# Substitutions in a nanobody against the protease Prp

The starting design is a 118-residue nanobody (VHH) modelled against the ribosomal processing cysteine protease Prp from Catenibacterium. All structures and outcomes here come from prediction, and none from an experiment.

Target sequence: MTHVDVVYHAGQIQSIKVEGHAGQDEYGKDLACAGISTAVVGIYNMLEAKGFMKDGNLANVESGYSYFEIFNNREDYQIILETLLKILETVEYSYEQYVKINTREV

Starting nanobody: EVQLVESGGGLVQAGGSLRLSCAASGSTFRFNSMRWYRQAPGKQRELVASISSRGTTYYVDSVKGRFTISRDNAENTLYLQMNSLKPEDTAVYYCWDFDVKNPGVTYWGQGTQVTVSS

Predicted complex (target, then binder):
Amino acid sequence: MTHVDVVYHAGQIQSIKVEGHAGQDEYGKDLACAGISTAVVGIYNMLEAKGFMKDGNLANVESGYSYFEIFNNREDYQIILETLLKILETVEYSYEQYVKINTREV
Amino acid sequence: EVQLVESGGGLVQAGGSLRLSCAASGSTFRFNSMRWYRQAPGKQRELVASISSRGTTYYVDSVKGRFTISRDNAENTLYLQMNSLKPEDTAVYYCWDFDVKNPGVTYWGQGTQVTVSS
Repeated sequence: MTHVDVVYHAGQIQSIKVEGHAGQDEYGKDLACAGISTAVVGIYNMLEAKGFMKDGNLANVESGYSYFEIFNNREDYQIILETLLKILETVEYSYEQYVKINTREV
Repeated sequence: EVQLVESGGGLVQAGGSLRLSCAASGSTFRFNSMRWYRQAPGKQRELVASISSRGTTYYVDSVKGRFTISRDNAENTLYLQMNSLKPEDTAVYYCWDFDVKNPGVTYWGQGTQVTVSS
């Protein structure tokens, strides 16, 4: 089960954590894992290209954790992270038993 | 528990060099972006440099070209090579890390003093 935790502040994304793998032992799990992994790496690369190392934290553990946190917000960071969230929601819709997305406002 | 221990500070003449180290334990160090901050007397802590787990760096303008942040993931150690030091670089330098599993939780080392004389 892949868990996605999204934290909002003042209606904007403050952090996204993606942890665990979609159900490793079942049919369809390879598609969910591939989709999540591709999205996470692509977003990581885009944030680095936009200078995110000034304004936030990144962690990417190839075996199961990705974390994106904004300290100093910019509109482009929001668009990039909203894009990641929409991709993960698409995977959740298609592979509900392998992905769980939780959101909270702080 | 994450522990961060800075070392390598000292007294140096202007134009000199120092290399700071930060030994991290209990951390997901090799996967985390890491940062150096500094705090001069009477001032707030300020970011000096950051580095991603993949080696992408950022530097504040006042240190660009003089300081180099680096990491050794095998030894869980963060470095700051400081060249062409100026009196205005005088500060306590802090290593900074965060907790991937607990959003918002951050860790500071105790700091290492750097003093640059004219």

Numbering runs sequentially along each chain and follows no antibody scheme. The nanobody's CDR1 lies along a target strand, with backbone hydrogen bonds to target L58 and N60. CDR2 meets a helical stretch that includes target Y44, E48 and M53, while CDR3 covers strand residues such as target N57, Y65 and Y67. Each trial alters the template, meaning the best design so far, and is judged against it.

## Trial 1: S33N

Problem: What happens when serine in CDR1 becomes the larger amide of S33N?

Solution: The substitution is predicted to be strongly deleterious. Binder S33 touches target M53 and hydrogen-bonds to N57 and the L58 backbone. The variant cannot be placed reliably, so asparagine may fit poorly in these particular surroundings.

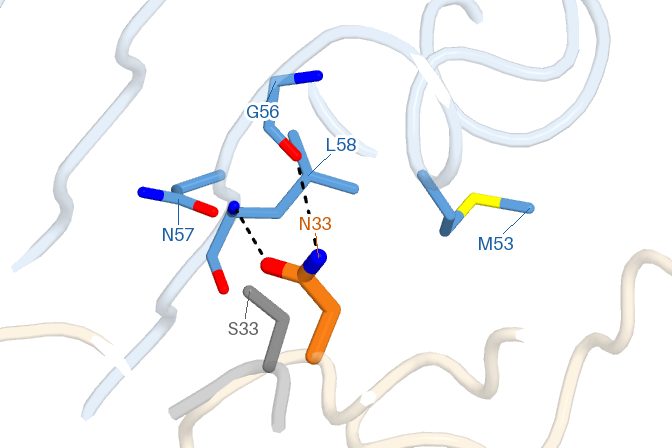
S33N beside target M53, N57 and L58, with the old side chain gray, the new one orange and target residues blue. These views use one predicted model apiece and draw its polar contacts as dashes; the text goes by what most predictions agree on, which may be fewer bonds.

## Trial 2: S52A

Problem: Can CDR2 spare the hydroxyl that S52A removes?

Solution: The prediction is strongly deleterious. Binder S52 hydrogen-bonds to target E48 and rests against M53. Alanine cannot make that side-chain bond, which plausibly explains why no dependable binding arrangement emerges.

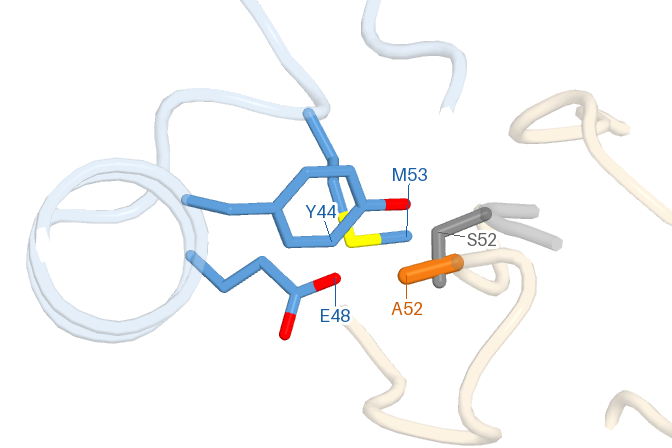
S52A with target Y44, E48 and M53.

## Trial 3: S52D, T56L and V100S

Problem: How do S52D and T56L in CDR2 combine with V100S in CDR3?

Solution: Together they are predicted to be highly deleterious, and the complex becomes uncertain. Binder S52 and T56 both hydrogen-bond to target E48; aspartate brings a like charge, and leucine offers no side-chain donor. Serine also shrinks the nonpolar surface that binder V100 presents to target Y65 and Y67. Any of these could contribute.

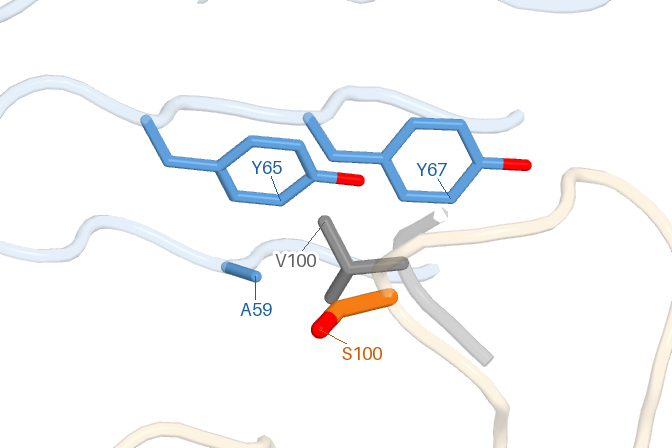
V100S with target A59, Y65 and Y67.

## Trial 4: S50P

Problem: What does a proline do in CDR2, as S50P?

Solution: It is predicted to be neutral. Binder S50 hydrogen-bonds to the target M53 backbone, whereas proline nestles against M53 and K54. Binder S52 and T56 gain packing, while S33 and R35 each give up a contact. The exchange appears to balance, and the template stays.

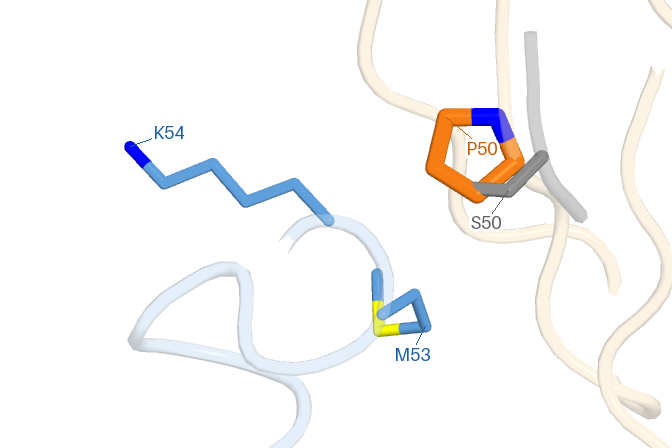
S50P with target M53 and K54.

## Trial 5: Y58E

Problem: How does Y58E, an acid replacing an aromatic ring in CDR2, fare?

Solution: A strongly deleterious effect is predicted. Binder Y58 lies against target M53 and K54, and the glutamate variant finds no convincing placement. Although an acid could pair with lysine, this patch seems to prefer a broad ring.

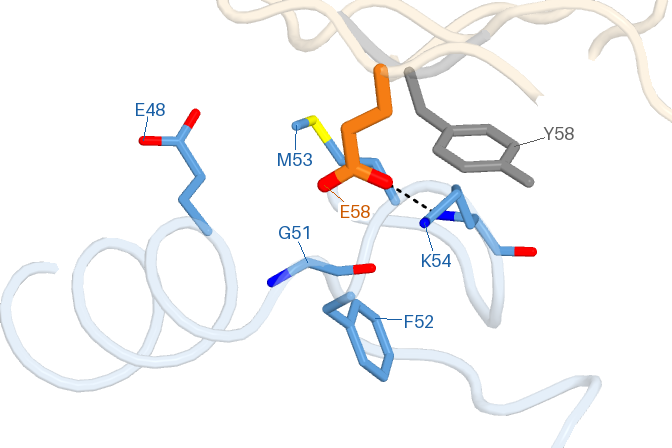
Y58E with target E48, G51, M53 and K54.

## Trial 6: K101E

Problem: What follows from reversing a CDR3 charge with K101E?

Solution: The reversal is predicted to be beneficial and enters the template. Binder K101 makes a backbone hydrogen bond to target K17; glutamate forms a salt bridge with it instead, though it also approaches the like-charged target E19. Binder G104 gains a backbone bond to target E69, while F98 and P103 lose some packing. Better charge matching with K17 is a plausible cause.

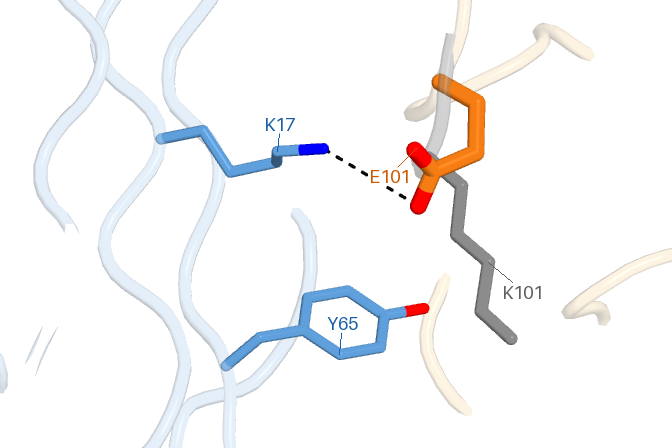
K101E with target K17 and Y65.

## Trial 7: T28R, S52A and F98L

Problem: What is the joint effect of T28R, S52A and F98L, one in each CDR?

Solution: The set is predicted to be severely deleterious, leaving the binding geometry unresolved. Binder T28 has no lasting target contact, while leucine replaces the F98 ring that meets target N57 and Y67. S52A again removes the hydroxyl bonded to target E48. Since that alone was damaging earlier, little can be concluded about the other two.

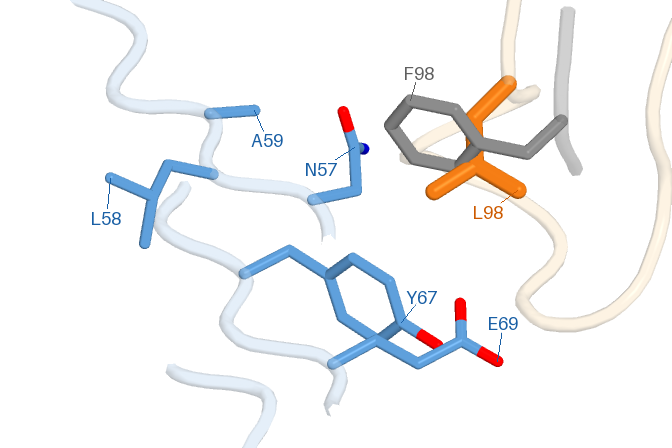
F98L with target N57, A59 and Y67.

## Trial 8: S33N, S50P and V100L

Problem: What happens when S33N and S50P return together, joined by V100L?

Solution: This combination is predicted to be beneficial, and all three carry forward. Binder N33 retains hydrogen bonds to target N57 and the L58 backbone and adds packing against N57. Binder P50 trades serine's bond for contact with target M53 and K54. Binder L100 touches target Y65 and bonds to it through the backbone, without valine's Y67 contact.

Binder framework residue L47 now reaches target K54, and the E101 salt bridge disappears. No single substitution can take the credit here, but the effect of S33N evidently depends on its company.

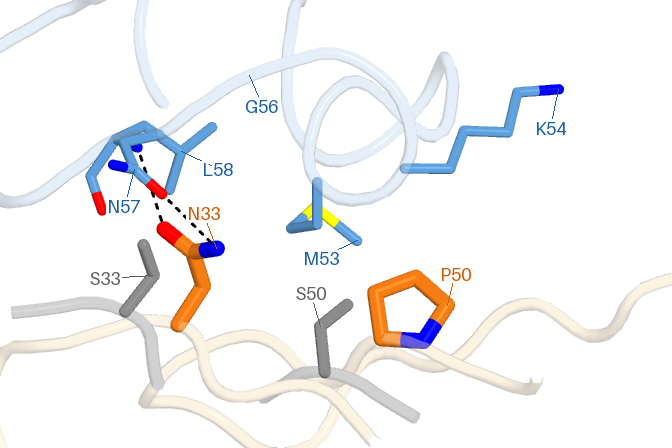
S33N and S50P with target M53, K54, N57 and L58.

## Trial 9: F98M

Problem: Can the flexible chain of F98M stand in for a CDR3 ring?

Solution: The swap is predicted to be deleterious. Both side chains touch target N57, so the contacts leave the loss unexplained. A rigid ring may support the loop better.

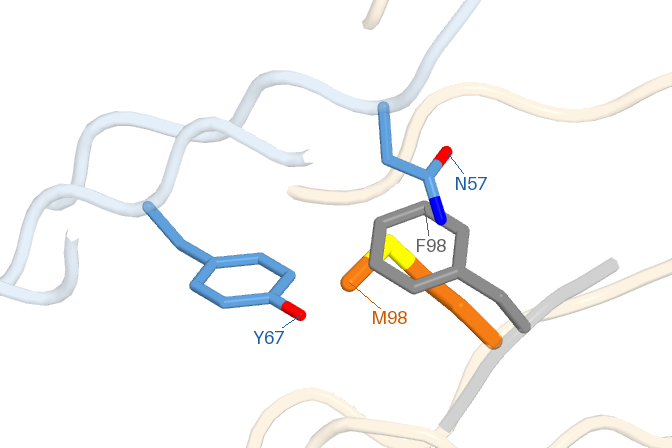
F98M with target N57 and Y67.

## Trial 10: L100V

Problem: What if L100V restores the original valine in CDR3?

Solution: Reverting is predicted to be strongly deleterious. Valine keeps the packing and backbone bond with target Y65, but hydrogen bonds around binder N33 and R35 rearrange, and binder S52 loses touch with target M53. Leucine thus matters in this template, perhaps by setting how the whole nanobody sits.

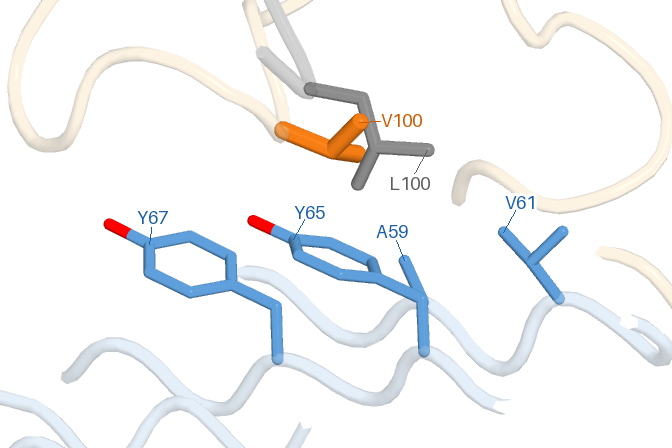
L100V with target A59, V61, Y65 and Y67.

## Trial 11: R35Y

Problem: How does tyrosine compare with arginine in CDR1, as R35Y?

Solution: R35Y is predicted to be highly deleterious, with no trustworthy model of the complex. Binder R35 hydrogen-bonds to the backbone of target M53 and K54 and leans on F71. Tyrosine probably cannot reproduce arginine's flexible reach and spread of donors.

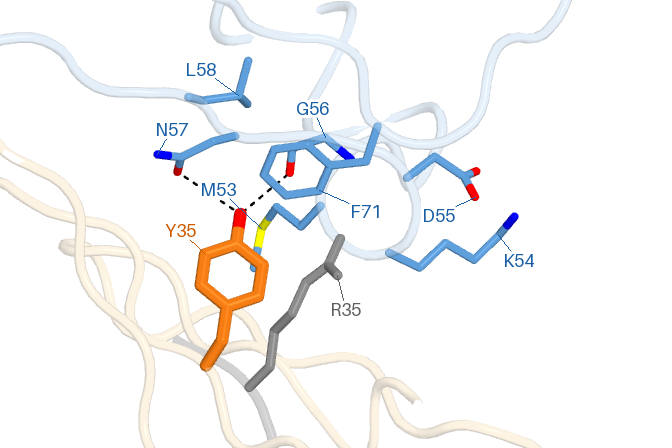
R35Y with target M53, K54, G56 and F71.

## Trial 12: S52P

Problem: What does proline bring to another CDR2 position, in S52P?

Solution: The predicted effect is severely deleterious. Binder S52 touches target E48 and M53 and hydrogen-bonds to E48; the proline variant has no clear docking. Proline restricts the backbone and, like alanine, lacks the hydroxyl that seems important here.

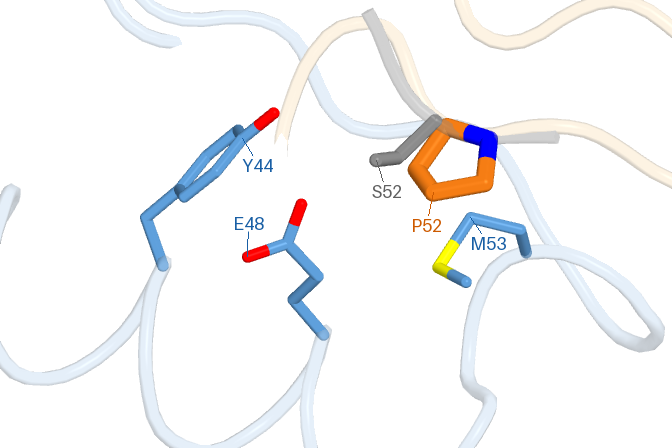
S52P, laid onto the earlier design's pose, with target Y44, E48 and M53.

## Trial 13: N33H

Problem: How does the imidazole ring of N33H fare in CDR1?

Solution: Histidine is predicted to be strongly deleterious. It keeps asparagine's contacts with target M53, N57 and L58 and adds a bond to the G56 backbone, while binder S52 loses contact with M53. These shifts hardly explain so large a drop; the ring may be awkward to accommodate.

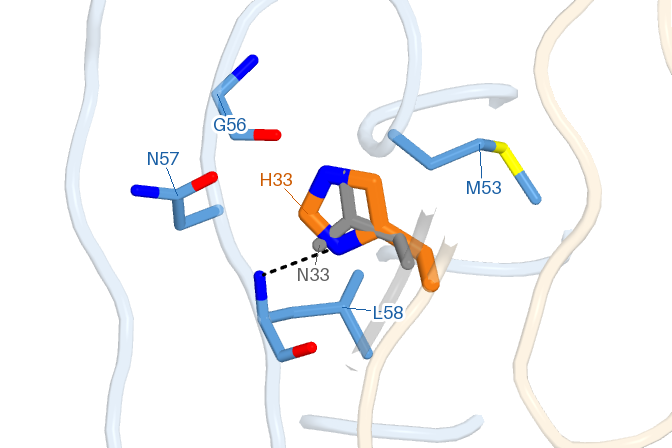
N33H with target M53, G56, N57 and L58.

## Trial 14: T57A

Problem: Does trimming a CDR2 threonine with T57A matter?

Solution: T57A is predicted to be beneficial and joins the template. Neither threonine nor alanine makes a persistent target contact, so contacts offer no explanation. An indirect effect on the neighbouring binder T56 and Y58 is possible.

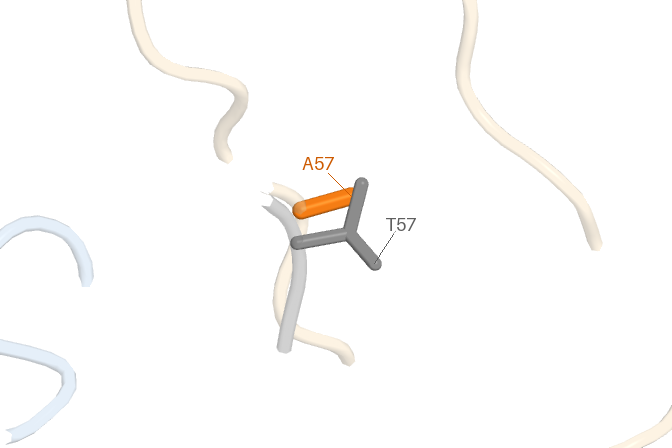
T57A, with no target residue close enough to be drawn.

## Trial 15: N33H

Problem: Does N33H behave differently in the updated template?

Solution: It is again predicted to be strongly deleterious. Histidine preserves asparagine's bonds to target N57 and L58, adds one to the G56 backbone, and shifts its packing from L58 to M53 and N57. Binder T56 loses contact with target M53. Both histidine trials cost CDR2 some contact with this methionine, hinting that the ring disturbs the fit.

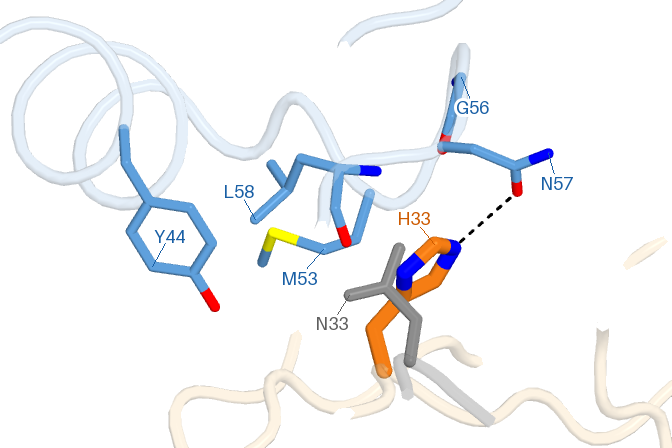
N33H with target Y44, M53, G56, N57 and L58.

## Trial 16: L100I

Problem: Does it matter where the side chain branches, as L100I asks of CDR3?

Solution: The isomer is predicted to be deleterious. Isoleucine keeps leucine's interactions with target Y65 and also touches A59. Binder N33 and F98 gain contacts, but binder E101 comes near the like-charged target E19. Like valine, isoleucine branches next to the backbone, which may suit this loop less well.

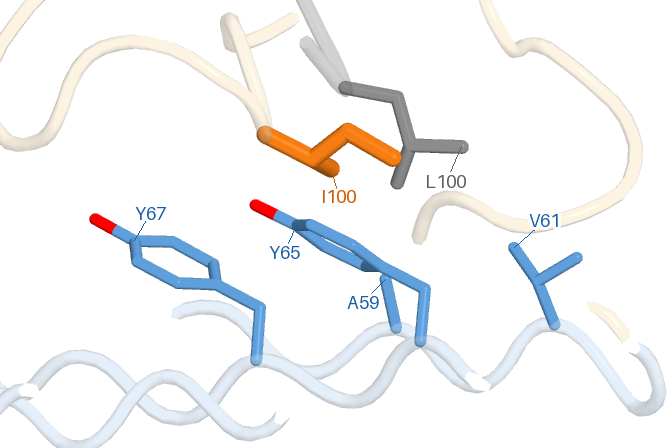
L100I with target A59, V61, Y65 and Y67.

## Trial 17: F31Y

Problem: What does the extra hydroxyl of F31Y do in CDR1?

Solution: The predicted result is neutral, so phenylalanine stays. Either ring rests against target V61, and the hydroxyl finds no partner, suggesting that the ring does the work.

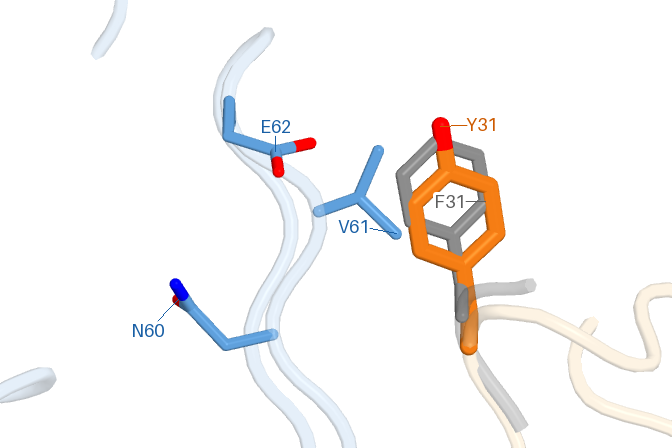
F31Y with target N60, V61 and E62.

## Trial 18: L100V

Problem: How does L100V fare with T57A in place?

Solution: Valine is predicted to be deleterious, though less so than before. It retains leucine's interactions with target Y65, while binder N33 gains a bond to the target G56 backbone and binder F98 reaches target Y67. Added contacts again fail to signal improvement, and branching remains a possible explanation.

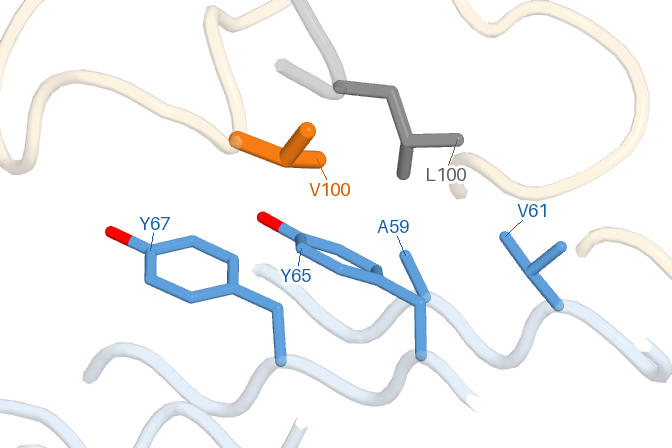
L100V with target A59, V61, Y65 and Y67.

## Trial 19: W96D

Problem: What happens when W96D puts a small acid in place of a large CDR3 ring?

Solution: The substitution is predicted to be beneficial and is kept. Binder W96 lies against target N57 and F71, whereas aspartate makes no consistent target contact. Binder R35 gains a hydrogen bond to target N57, and binder F98 gains contact with target A59. Removing the bulk may let these neighbours settle more favorably.

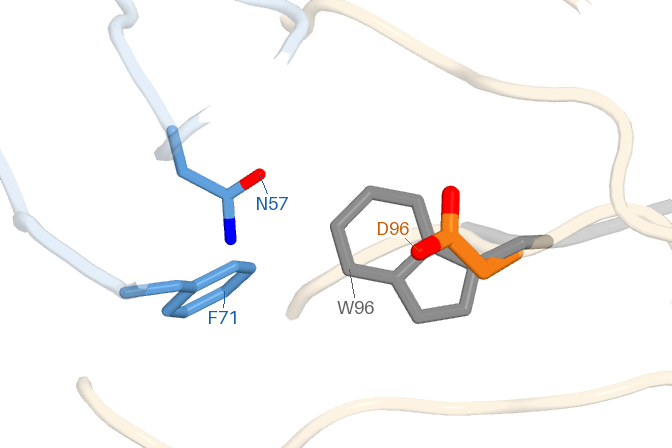
W96D with target N57 and F71.

## What the predictions favor

The best design carries S33N, S50P, T57A, W96D, V100L and K101E. It is predicted to be far better than the start, with a confidently modelled interface.

Final nanobody: EVQLVESGGGLVQAGGSLRLSCAASGSTFRFNNMRWYRQAPGKQRELVAPISSRGTAYYVDSVKGRFTISRDNAENTLYLQMNSLKPEDTAVYYCDDFDLENPGVTYWGQGTQVTVSS

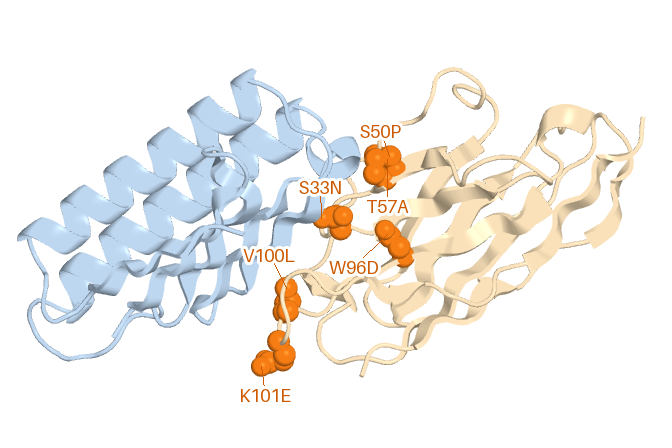
The final complex, with the target pale blue, the binder pale orange and side chains that differ from the start as orange spheres.

Along the target's helical stretch, the predictions favor hydrogen-bond donors facing E48: binder S52 supplies a hydroxyl, and binder R54, never varied, a salt bridge. Target M53 and K54 take ring packing from binder Y58 and P50, although proline alone is neutral.

Around target G56, N57 and L58, they favor arginine at binder position 35 and a compact polar residue at 33, with asparagine succeeding only alongside P50 and L100. Further along the strands, they favor binder F98 against target N57 and A59, binder L100 against target Y65, and phenylalanine or tyrosine at binder 31 against target V61. Binder A57, D96 and E101 are also favored, though none holds a steady target contact in the final model.

On the binder, the predictions argue against losing the hydroxyl at 52, histidine at 33, tyrosine at 35, glutamate at 58, methionine at 98 and, in the later templates, valine or isoleucine at 100.